Two Helices on a DUF2147 Domain: A Walk Through the Mutants

Our target is a DUF2147 domain-containing protein from Rhodoblastus sp., and DUF simply stands for "domain of unknown function". The sequence we work with may be only one domain of it.

Target sequence: MFRRLVPAAIILALWTTAAPAAEFFEGAWARTPKECRNREGPGSGTLINLGGRENGRPAPLFDQYERHCRLQKVEPSGKAVKLSLLCFEFWDDYRRSRNGRRESATLAPLGRSRLRMDGKTYIRCRN

The site mixes charge and aromatic surface. A helical stretch gives us Trp91, Asp92, Asp93, Arg95 and Arg96. Loops add Glu40, Gly41, Pro42, Tyr65, Glu66, Glu89, Phe90 and Arg98. So there are acidic patches, a basic patch, and rings between them.

The binder is a 65-residue miniprotein that meets this site with two helices.

Starting binder sequence: QSPPFFSEEDEALLQRAEMMKEELRWYFRNYGDSLSEEDRRALKFIYHVLKAEVEELRREERAAQ

On the binder's first helix, Lys21 and Glu22 reach target Tyr65, Lys21 also pairs with Glu66, Arg25 and Arg29 work around Glu40, Phe28 covers Phe90, and Asp33 pairs with Arg95. On its second helix, Glu37 faces Arg96 and Arg98, Lys44 faces Asp92 and Asp93, Tyr47 and His48 lie against Phe90, and Lys51 pairs with Glu66 and Glu89.

A word of caution: the structures and the outcomes are all computed by a model, and nothing here is measured. Each mutant is compared with the current lead, which at first is the starting binder.

1. Our first mutant carries Lys21 to Asp, Phe28 to Arg and Glu37 to Asp. In simulations of the complex, it binds far less favorably than the current lead, which stays. In the lead, Lys21 bridges to target Glu66, Phe28 packs against Phe90, and Glu37 pairs with Arg96 and Arg98. The mutant gets no reliable placement, so its own contacts are unknown. One likely problem is that Asp21 would bring negative charge towards Glu66, but the three mutations are not separated.

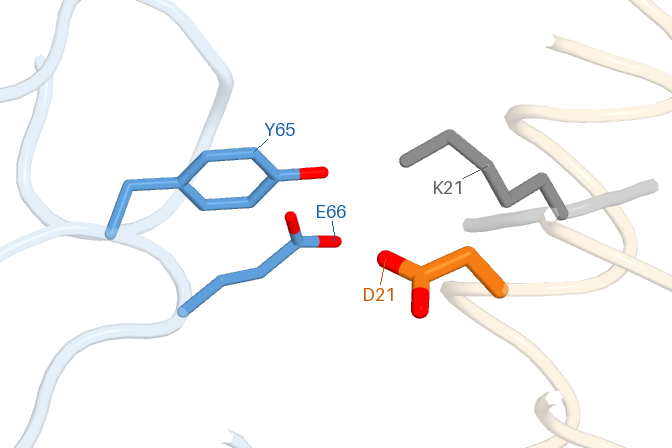
Lys21 to Asp near target Tyr65 and Glu66, laid onto the earlier pose, with the old side chain gray, the new one orange and the target's residues blue. In every panel, a dashed line is a polar contact in that particular model; the text follows the consensus of the predictions, so the two can differ.

2. Next, a single mutation on the second helix, His48 to Glu. If it is introduced, the predicted verdict for binding is severe impairment, and the lead is unchanged. His48 rests on target Phe90, with Glu89 next door. The model cannot place the mutant dependably. Because this mutation stands alone, the loss belongs to it, and a plausible reason is the new negative charge close to Glu89.

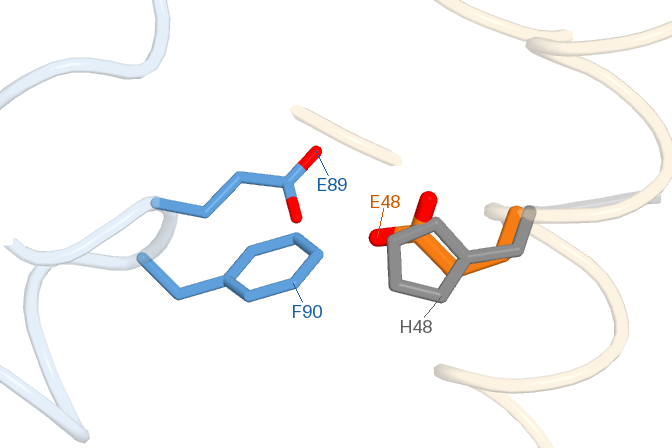
His48 to Glu beside target Glu89 and Phe90, laid onto the earlier pose.

3. This mutant combines Arg25 to His, Glu37 to Lys and Arg40 to Met. Scored against the current lead, its predicted binding is judged much worse, so we keep what we have. Arg25 hydrogen-bonds to the backbone of target Glu40 and packs on Tyr65. Glu37 holds two arginines, and Arg40 lies along Arg96 despite their like charges. No trustworthy pose emerges. Lys37 probably hurts by setting positive charge against Arg96 and Arg98, though the others may contribute.

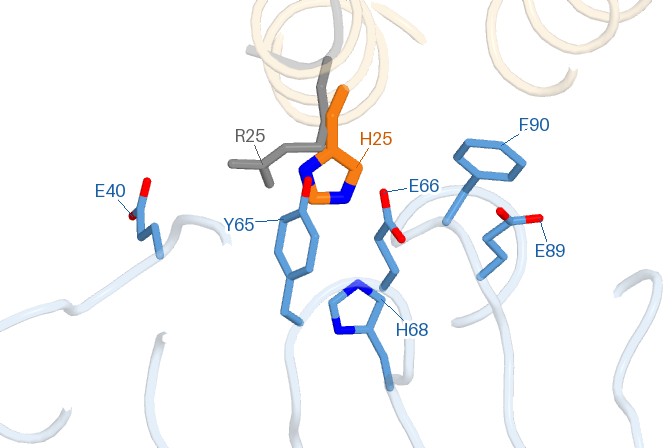
Arg25 to His, with target Glu40, Tyr65, Glu66, His68, Glu89 and Phe90.

4. Here we have Glu22 to Ala, Arg25 to Gly and Arg58 to Lys. Annotation: predicted to be affinity-reducing, plainly so, and not carried forward. Glu22 hydrogen-bonds to target Tyr65 and packs on it, while sitting near Glu66 with the same charge. Arg25 spans Tyr65 and the Glu40 backbone. Arg58, far along the second helix, has no steady contact to lose. The new interface is unresolved, but Ala and Gly have no polar side chain with which to replace those hydrogen bonds.

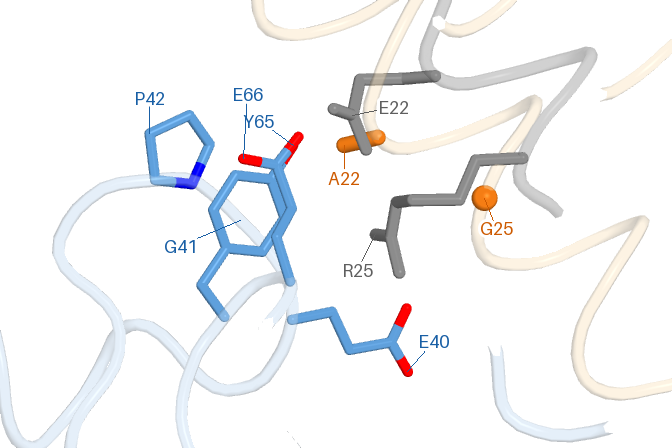
Glu22 to Ala and Arg25 to Gly, with target Glu40, Gly41, Pro42, Tyr65 and Glu66.

5. Now Gly32 to Ala, alone, on the first helix. It likely makes the binder tighter than the current lead, by a plain margin, and it becomes the new lead. Gly32 has no steady contact with the target, whereas Ala32 packs on target Asp92. Elsewhere, Asp33 gains a salt bridge with Arg96, and His48 loses its packing on Phe90. The small methyl group seems to fill space that glycine leaves empty.

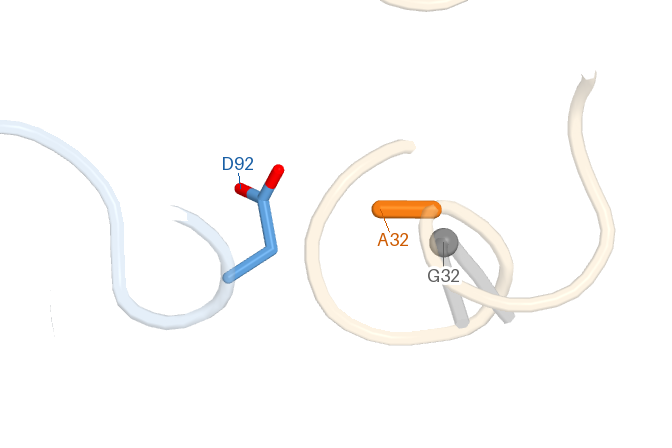
Gly32 to Ala beside target Asp92.

6. On that lead we try Phe28 to His, Arg29 to Lys and Glu60 to Arg. Logged, with predicted affinity worsened, so the mutations are dropped. His28 still packs on target Phe90 and Asp92, as Phe28 does. Arg29 has a salt bridge with Glu40, but Lys29 packs on Trp91 instead. Residue 60 touches nothing in either version, and His48 regains Phe90. The lost salt bridge may matter, but the contacts do not settle which mutation costs most.

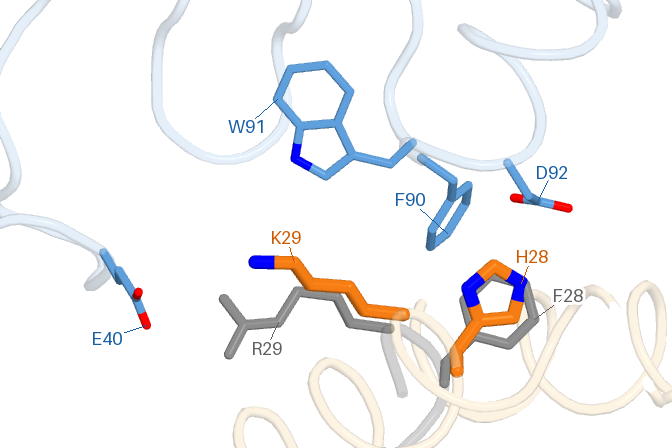
Phe28 to His and Arg29 to Lys, with target Glu40, Phe90, Trp91 and Asp92.

7. This one takes Arg25 to Tyr, Ala32 to His and Glu37 to Tyr. In the simulated complex it binds far less favorably than the current lead, which therefore remains. What is at stake is Arg25's hold on target Glu40 and Tyr65, Ala32's packing on Asp92, and Glu37's salt bridge with Arg98. The mutant's interface cannot be read. Tyr37 is uncharged, so it cannot rebuild that salt bridge, which probably accounts for part of the loss.

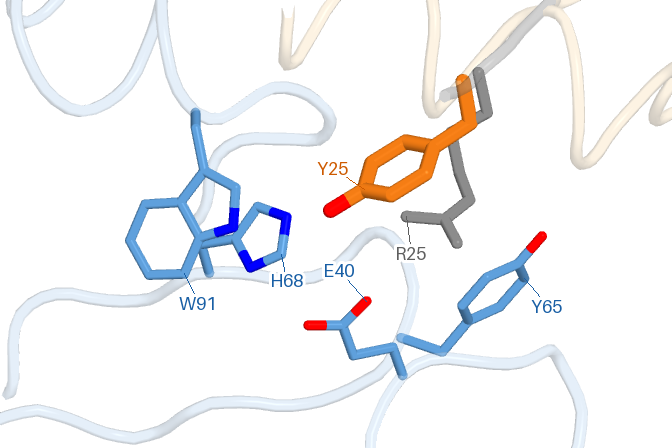
Arg25 to Tyr, laid onto the earlier pose, with target Glu40, Tyr65, His68 and Trp91.

8. Three gentler-looking swaps follow: Lys21 to Arg, Glu37 to Asp and Lys44 to His. If they are introduced together, the predicted verdict is strong impairment, and the lead holds. Lys21 and Glu37 keep their charge signs here, facing target Glu66 and Arg98. Lys44 packs on Phe90 and pairs with Asp92 and Asp93. The pose is uncertain. Histidine usually carries less positive charge than lysine, so position 44 is a reasonable suspect, not a proven one.

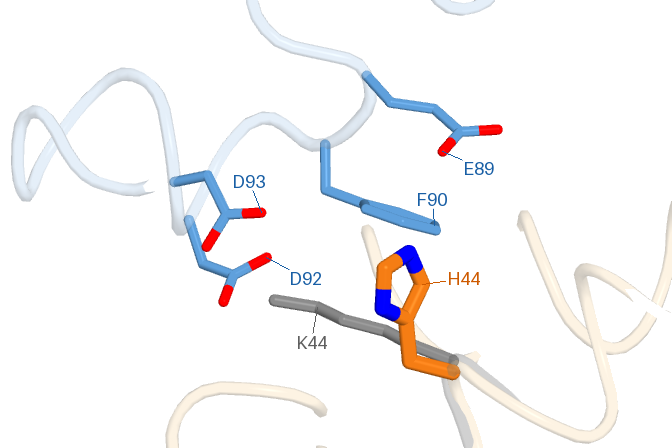
Lys44 to His, laid onto the earlier pose, with target Glu89, Phe90, Asp92 and Asp93.

9. Next come Ala32 to Arg, Tyr47 to Lys and His48 to Asn. Scored against the current lead, predicted binding is judged much worse, and nothing is kept. Ala32 packs on target Asp92, Tyr47 hydrogen-bonds to Glu66 and covers Phe90, and His48 hydrogen-bonds to Glu89. The model offers no dependable replacement contacts. Lysine has no aromatic ring to set against Phe90, which may explain some of the drop.

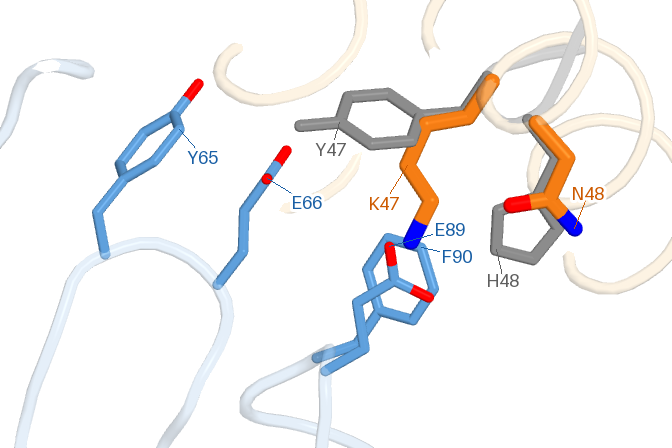
Tyr47 to Lys and His48 to Asn, laid onto the earlier pose, with target Tyr65, Glu66, Glu89 and Phe90.

10. Here are Tyr27 to Phe, Arg29 to Lys and Phe45 to Ala. Annotation: affinity-enhancing by prediction, plainly, and all three go into the new lead. Lys29 keeps the salt bridge with target Glu40, as its positive charge allows. Residues 27 and 45 have no steady target contact before or after. Meanwhile Arg25 leaves the Glu40 backbone, packs on Glu66, and hydrogen-bonds to His68 and the Glu89 backbone. How the three mutations share the gain is unclear.

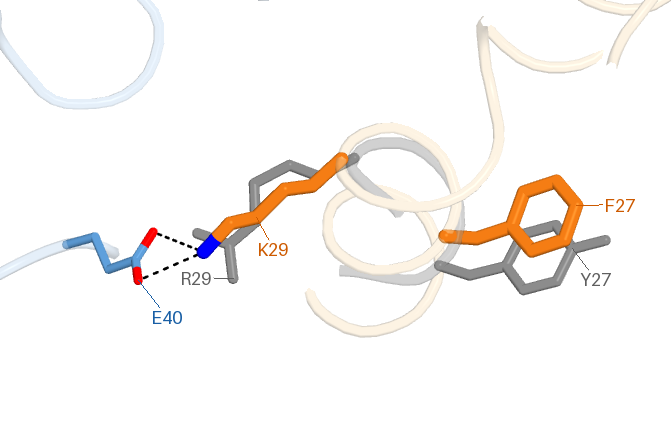
Tyr27 to Phe and Arg29 to Lys, with target Glu40.

11. A single mutation again, Lys44 to Tyr. It likely makes the binder much looser than the current lead, which stays in place. Lys44 sits mid-interface on the second helix, packing on target Phe90 and forming salt bridges with Asp92 and Asp93. No reliable pose comes back. Tyrosine could offer a ring to Phe90 but no positive charge to the two aspartates, and that missing charge is the likeliest cause.

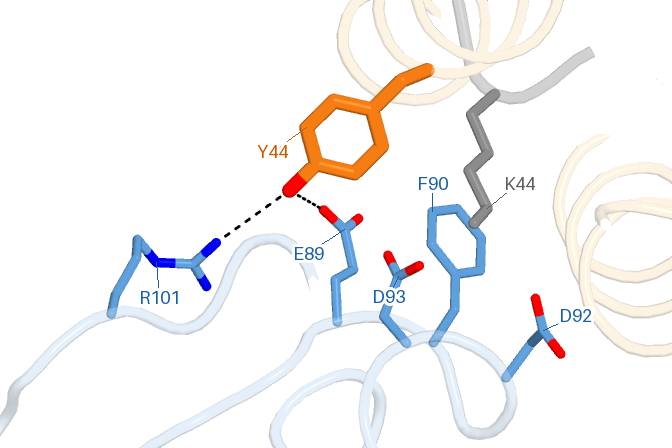
Lys44 to Tyr, with target Glu89, Phe90, Asp92, Asp93 and Arg101.

12. Now Pro4 to Lys, Leu35 to Ala and Glu60 to Arg. Logged, with predicted affinity improved by a plain step, and the trio is carried forward. None of these positions steadily touches the target, before or after. Yet Lys29 gains packing on target Trp91, and the backbones of Phe28 and Lys29 gain hydrogen bonds to Arg95. Glu22 gives up Pro42, and Arg25 gives up Glu66 and His68. The contacts do not show how such distant mutations bring this about.

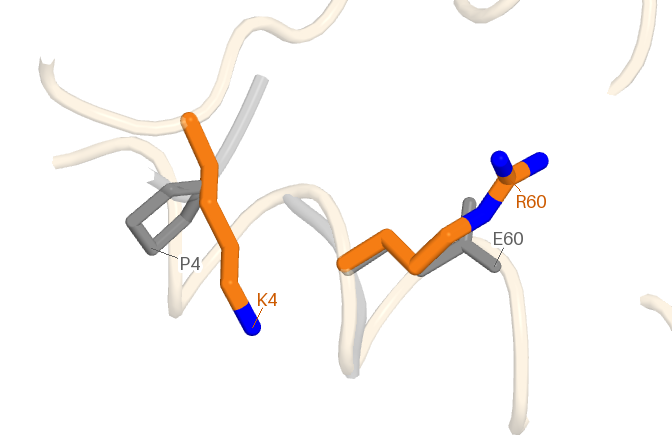
Pro4 to Lys and Glu60 to Arg, with the old binder laid onto the new pose and no target residue close enough to draw.

13. This mutant has Glu11 to Ala, Gln15 to Ala and Phe28 to His. In simulations with the target, it binds far less favorably than the current lead, so we go back. Residues 11 and 15 make no steady target contact. Phe28 packs on target Phe90 and Asp92, and its backbone hydrogen-bonds to Asp92's backbone and to Arg95. The mutant's pose is unresolved. Histidine is smaller and more polar than phenylalanine, which may weaken the packing, but the blame is shared three ways.

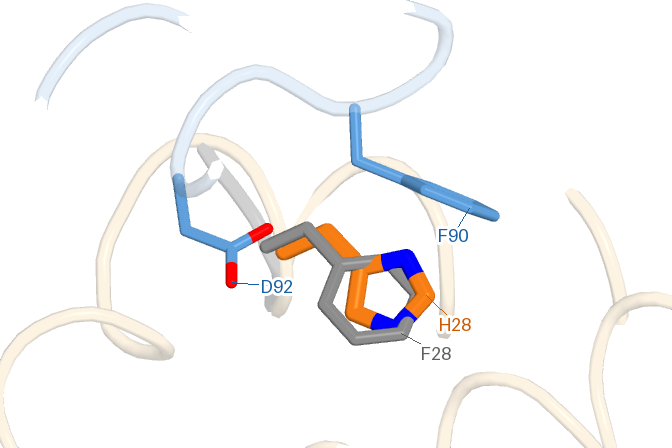
Phe28 to His, laid onto the earlier pose, with target Phe90 and Asp92.

14. Next, Asp33 to Trp, Arg40 to His and Lys51 to Thr. If these are introduced, the predicted verdict is heavy impairment, and the lead survives. Asp33 bridges target Arg95 and Arg96, Arg40 pairs with Asp92, and Lys51 pairs with Glu66 and Glu89. We get no usable picture of the mutant. Trp and Thr carry no charge, so the salt bridges at 33 and 51 cannot re-form, a likely part of the loss.

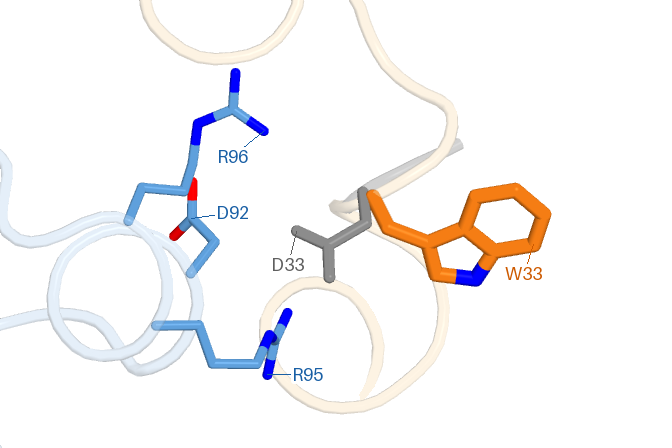
Asp33 to Trp, laid onto the earlier pose, with target Asp92, Arg95 and Arg96.

15. We turn to Arg25 to Leu, Lys29 to Arg and Ala32 to Val. Scored against the current lead, this mutant's predicted binding is judged much worse, and it is set aside. Arg25 is back on the target's Glu40 backbone and Tyr65, Lys29 works with Glu40, Trp91 and Arg95, and Ala32 packs on Asp92. The new contacts are indeterminate. Leucine cannot hydrogen-bond through its side chain, so Arg25's link to Glu40 is probably lost.

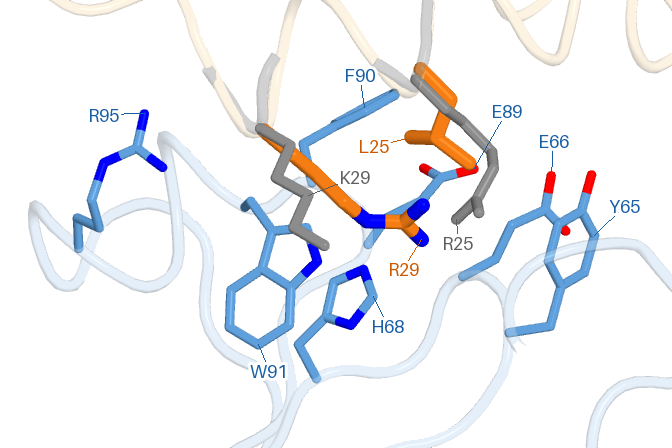
Arg25 to Leu and Lys29 to Arg, laid onto the earlier pose, with target Tyr65, Glu66, His68, Glu89, Phe90, Trp91 and Arg95.

16. Here we take Gln1 to Met, Ala42 to Glu and His48 to Gln. Annotation: affinity-neutral by prediction, about level with the current lead, which we retain. Residues 1 and 42 have no steady target contact in either version. His48 hydrogen-bonds to target Glu89 and packs on Phe90; Gln48 keeps the first and loses the second. Glutamine is polar and uncharged, which seems to be enough for Glu89.

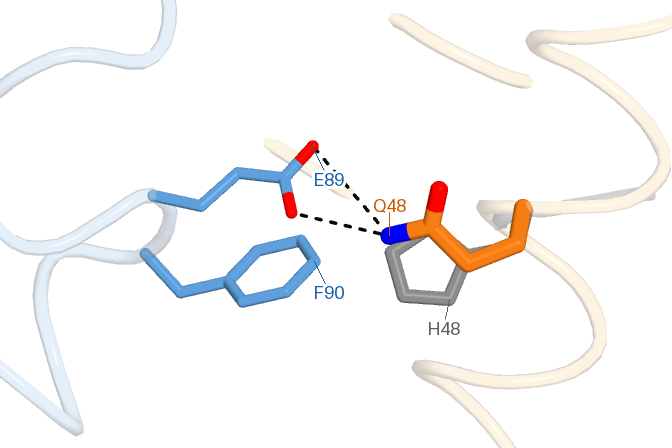
His48 to Gln, with target Glu89 and Phe90.

17. Then Ala32 to Pro, Arg40 to Ala and Tyr47 to Arg. Together they likely make the binder much looser than the current lead, and they go no further. Ala32 packs on target Asp92, Arg40 forms a salt bridge with Asp92, and Tyr47 hydrogen-bonds to Glu66 while covering Phe90. The model is unsure where the mutant sits. Proline tends to disrupt helices, and position 32 lies within one, so that is one probable fault among several.

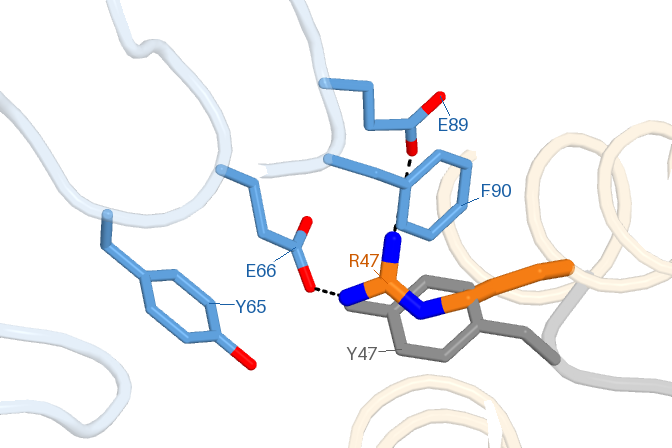
Tyr47 to Arg, with target Tyr65, Glu66, Glu89 and Phe90.

18. One mutation only, Arg25 to Met. Logged, with predicted affinity much worsened, and the lead is untouched. Arg25 hydrogen-bonds to the backbone of target Glu40 and packs on Tyr65. There is no confident view of Met25's contacts. Methionine is long but uncharged and a poor hydrogen-bonding partner, so the lost polar contact is the natural suspect. With nothing else changed, the penalty does belong to position 25.

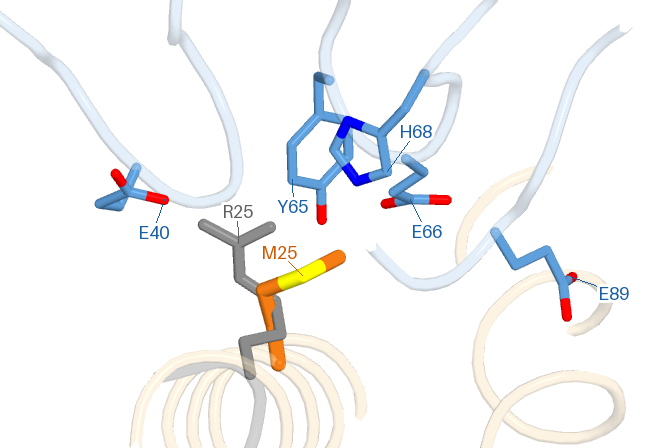
Arg25 to Met, with target Glu40, Tyr65, Glu66, His68 and Glu89.

19. Last, Arg25 to Gln, His48 to Gln and Arg58 to Ala. In the simulated complex this mutant binds far less favorably than the current lead, which stands. Arg25 again has target Glu40 and Tyr65 to lose, His48 has Glu89 and Phe90, and Arg58 has no steady contact. The pose is not dependable. Gln48 has already appeared in a mutant predicted to hold level, so suspicion falls on Gln25, which is shorter than arginine and uncharged.

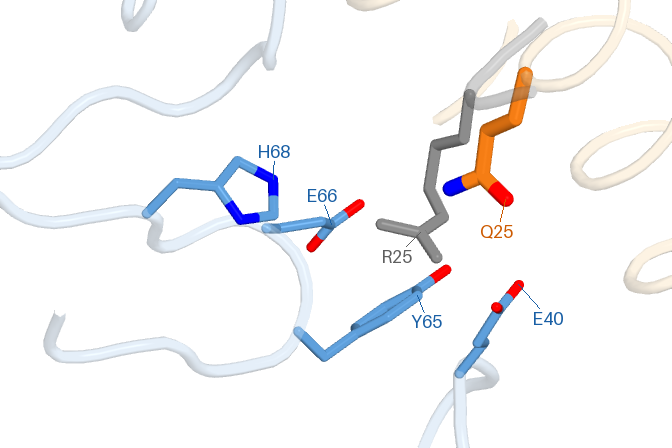
Arg25 to Gln, laid onto the earlier pose, with target Glu40, Tyr65, Glu66 and His68.

So the best design overall is the lead from mutant 12. It carries Gly32 to Ala; Tyr27 to Phe, Arg29 to Lys and Phe45 to Ala; and Pro4 to Lys, Leu35 to Ala and Glu60 to Arg. It is predicted to bind far better than the starting binder.

Final binder sequence: QSPKFFSEEDEALLQRAEMMKEELRWFFKNYADSASEEDRRALKAIYHVLKAEVEELRRRERAAQ

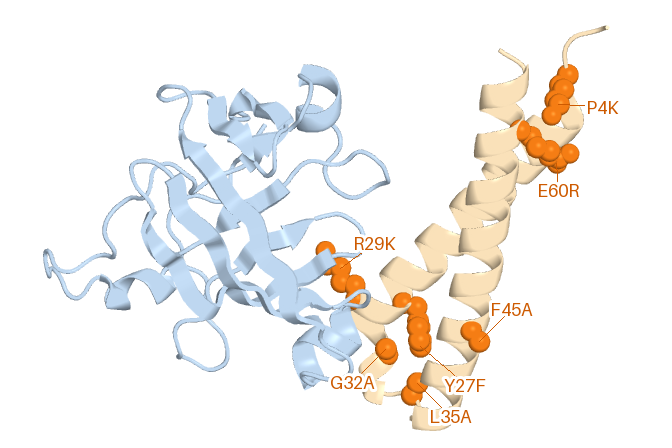
The whole final complex, target pale blue and binder pale orange, with the side chains that differ from the start as orange spheres.

What does this target want from a binder? The predictions favor matching its charges and covering its rings. The clearest evidence comes from the single mutations. Position 25 wants arginine: methionine alone is heavily penalized, and every other replacement sits in a losing mutant. Position 44 wants lysine facing Asp92 and Asp93, since tyrosine alone fails badly. Position 48 should not be glutamate, so close to Glu89; histidine serves, and glutamine looks tolerable. Position 32 favors alanine over glycine, and the larger or helix-disrupting replacements appear only in losing company.

Elsewhere the evidence is suggestive, because mutations came together. The contacts support lysine at 21 and 51 towards the target's glutamates, and acidic residues at 33 and 37 towards its arginines. They also support phenylalanine at 28 and tyrosine at 47 around Phe90. Position 29 wants a positive charge; lysine appears in both a losing and a winning set, so its neighbors matter. Finally, positions off the interface are not idle. Changes at 4, 27, 35, 45 and 60 accompany predicted gains, though which of them help remains open.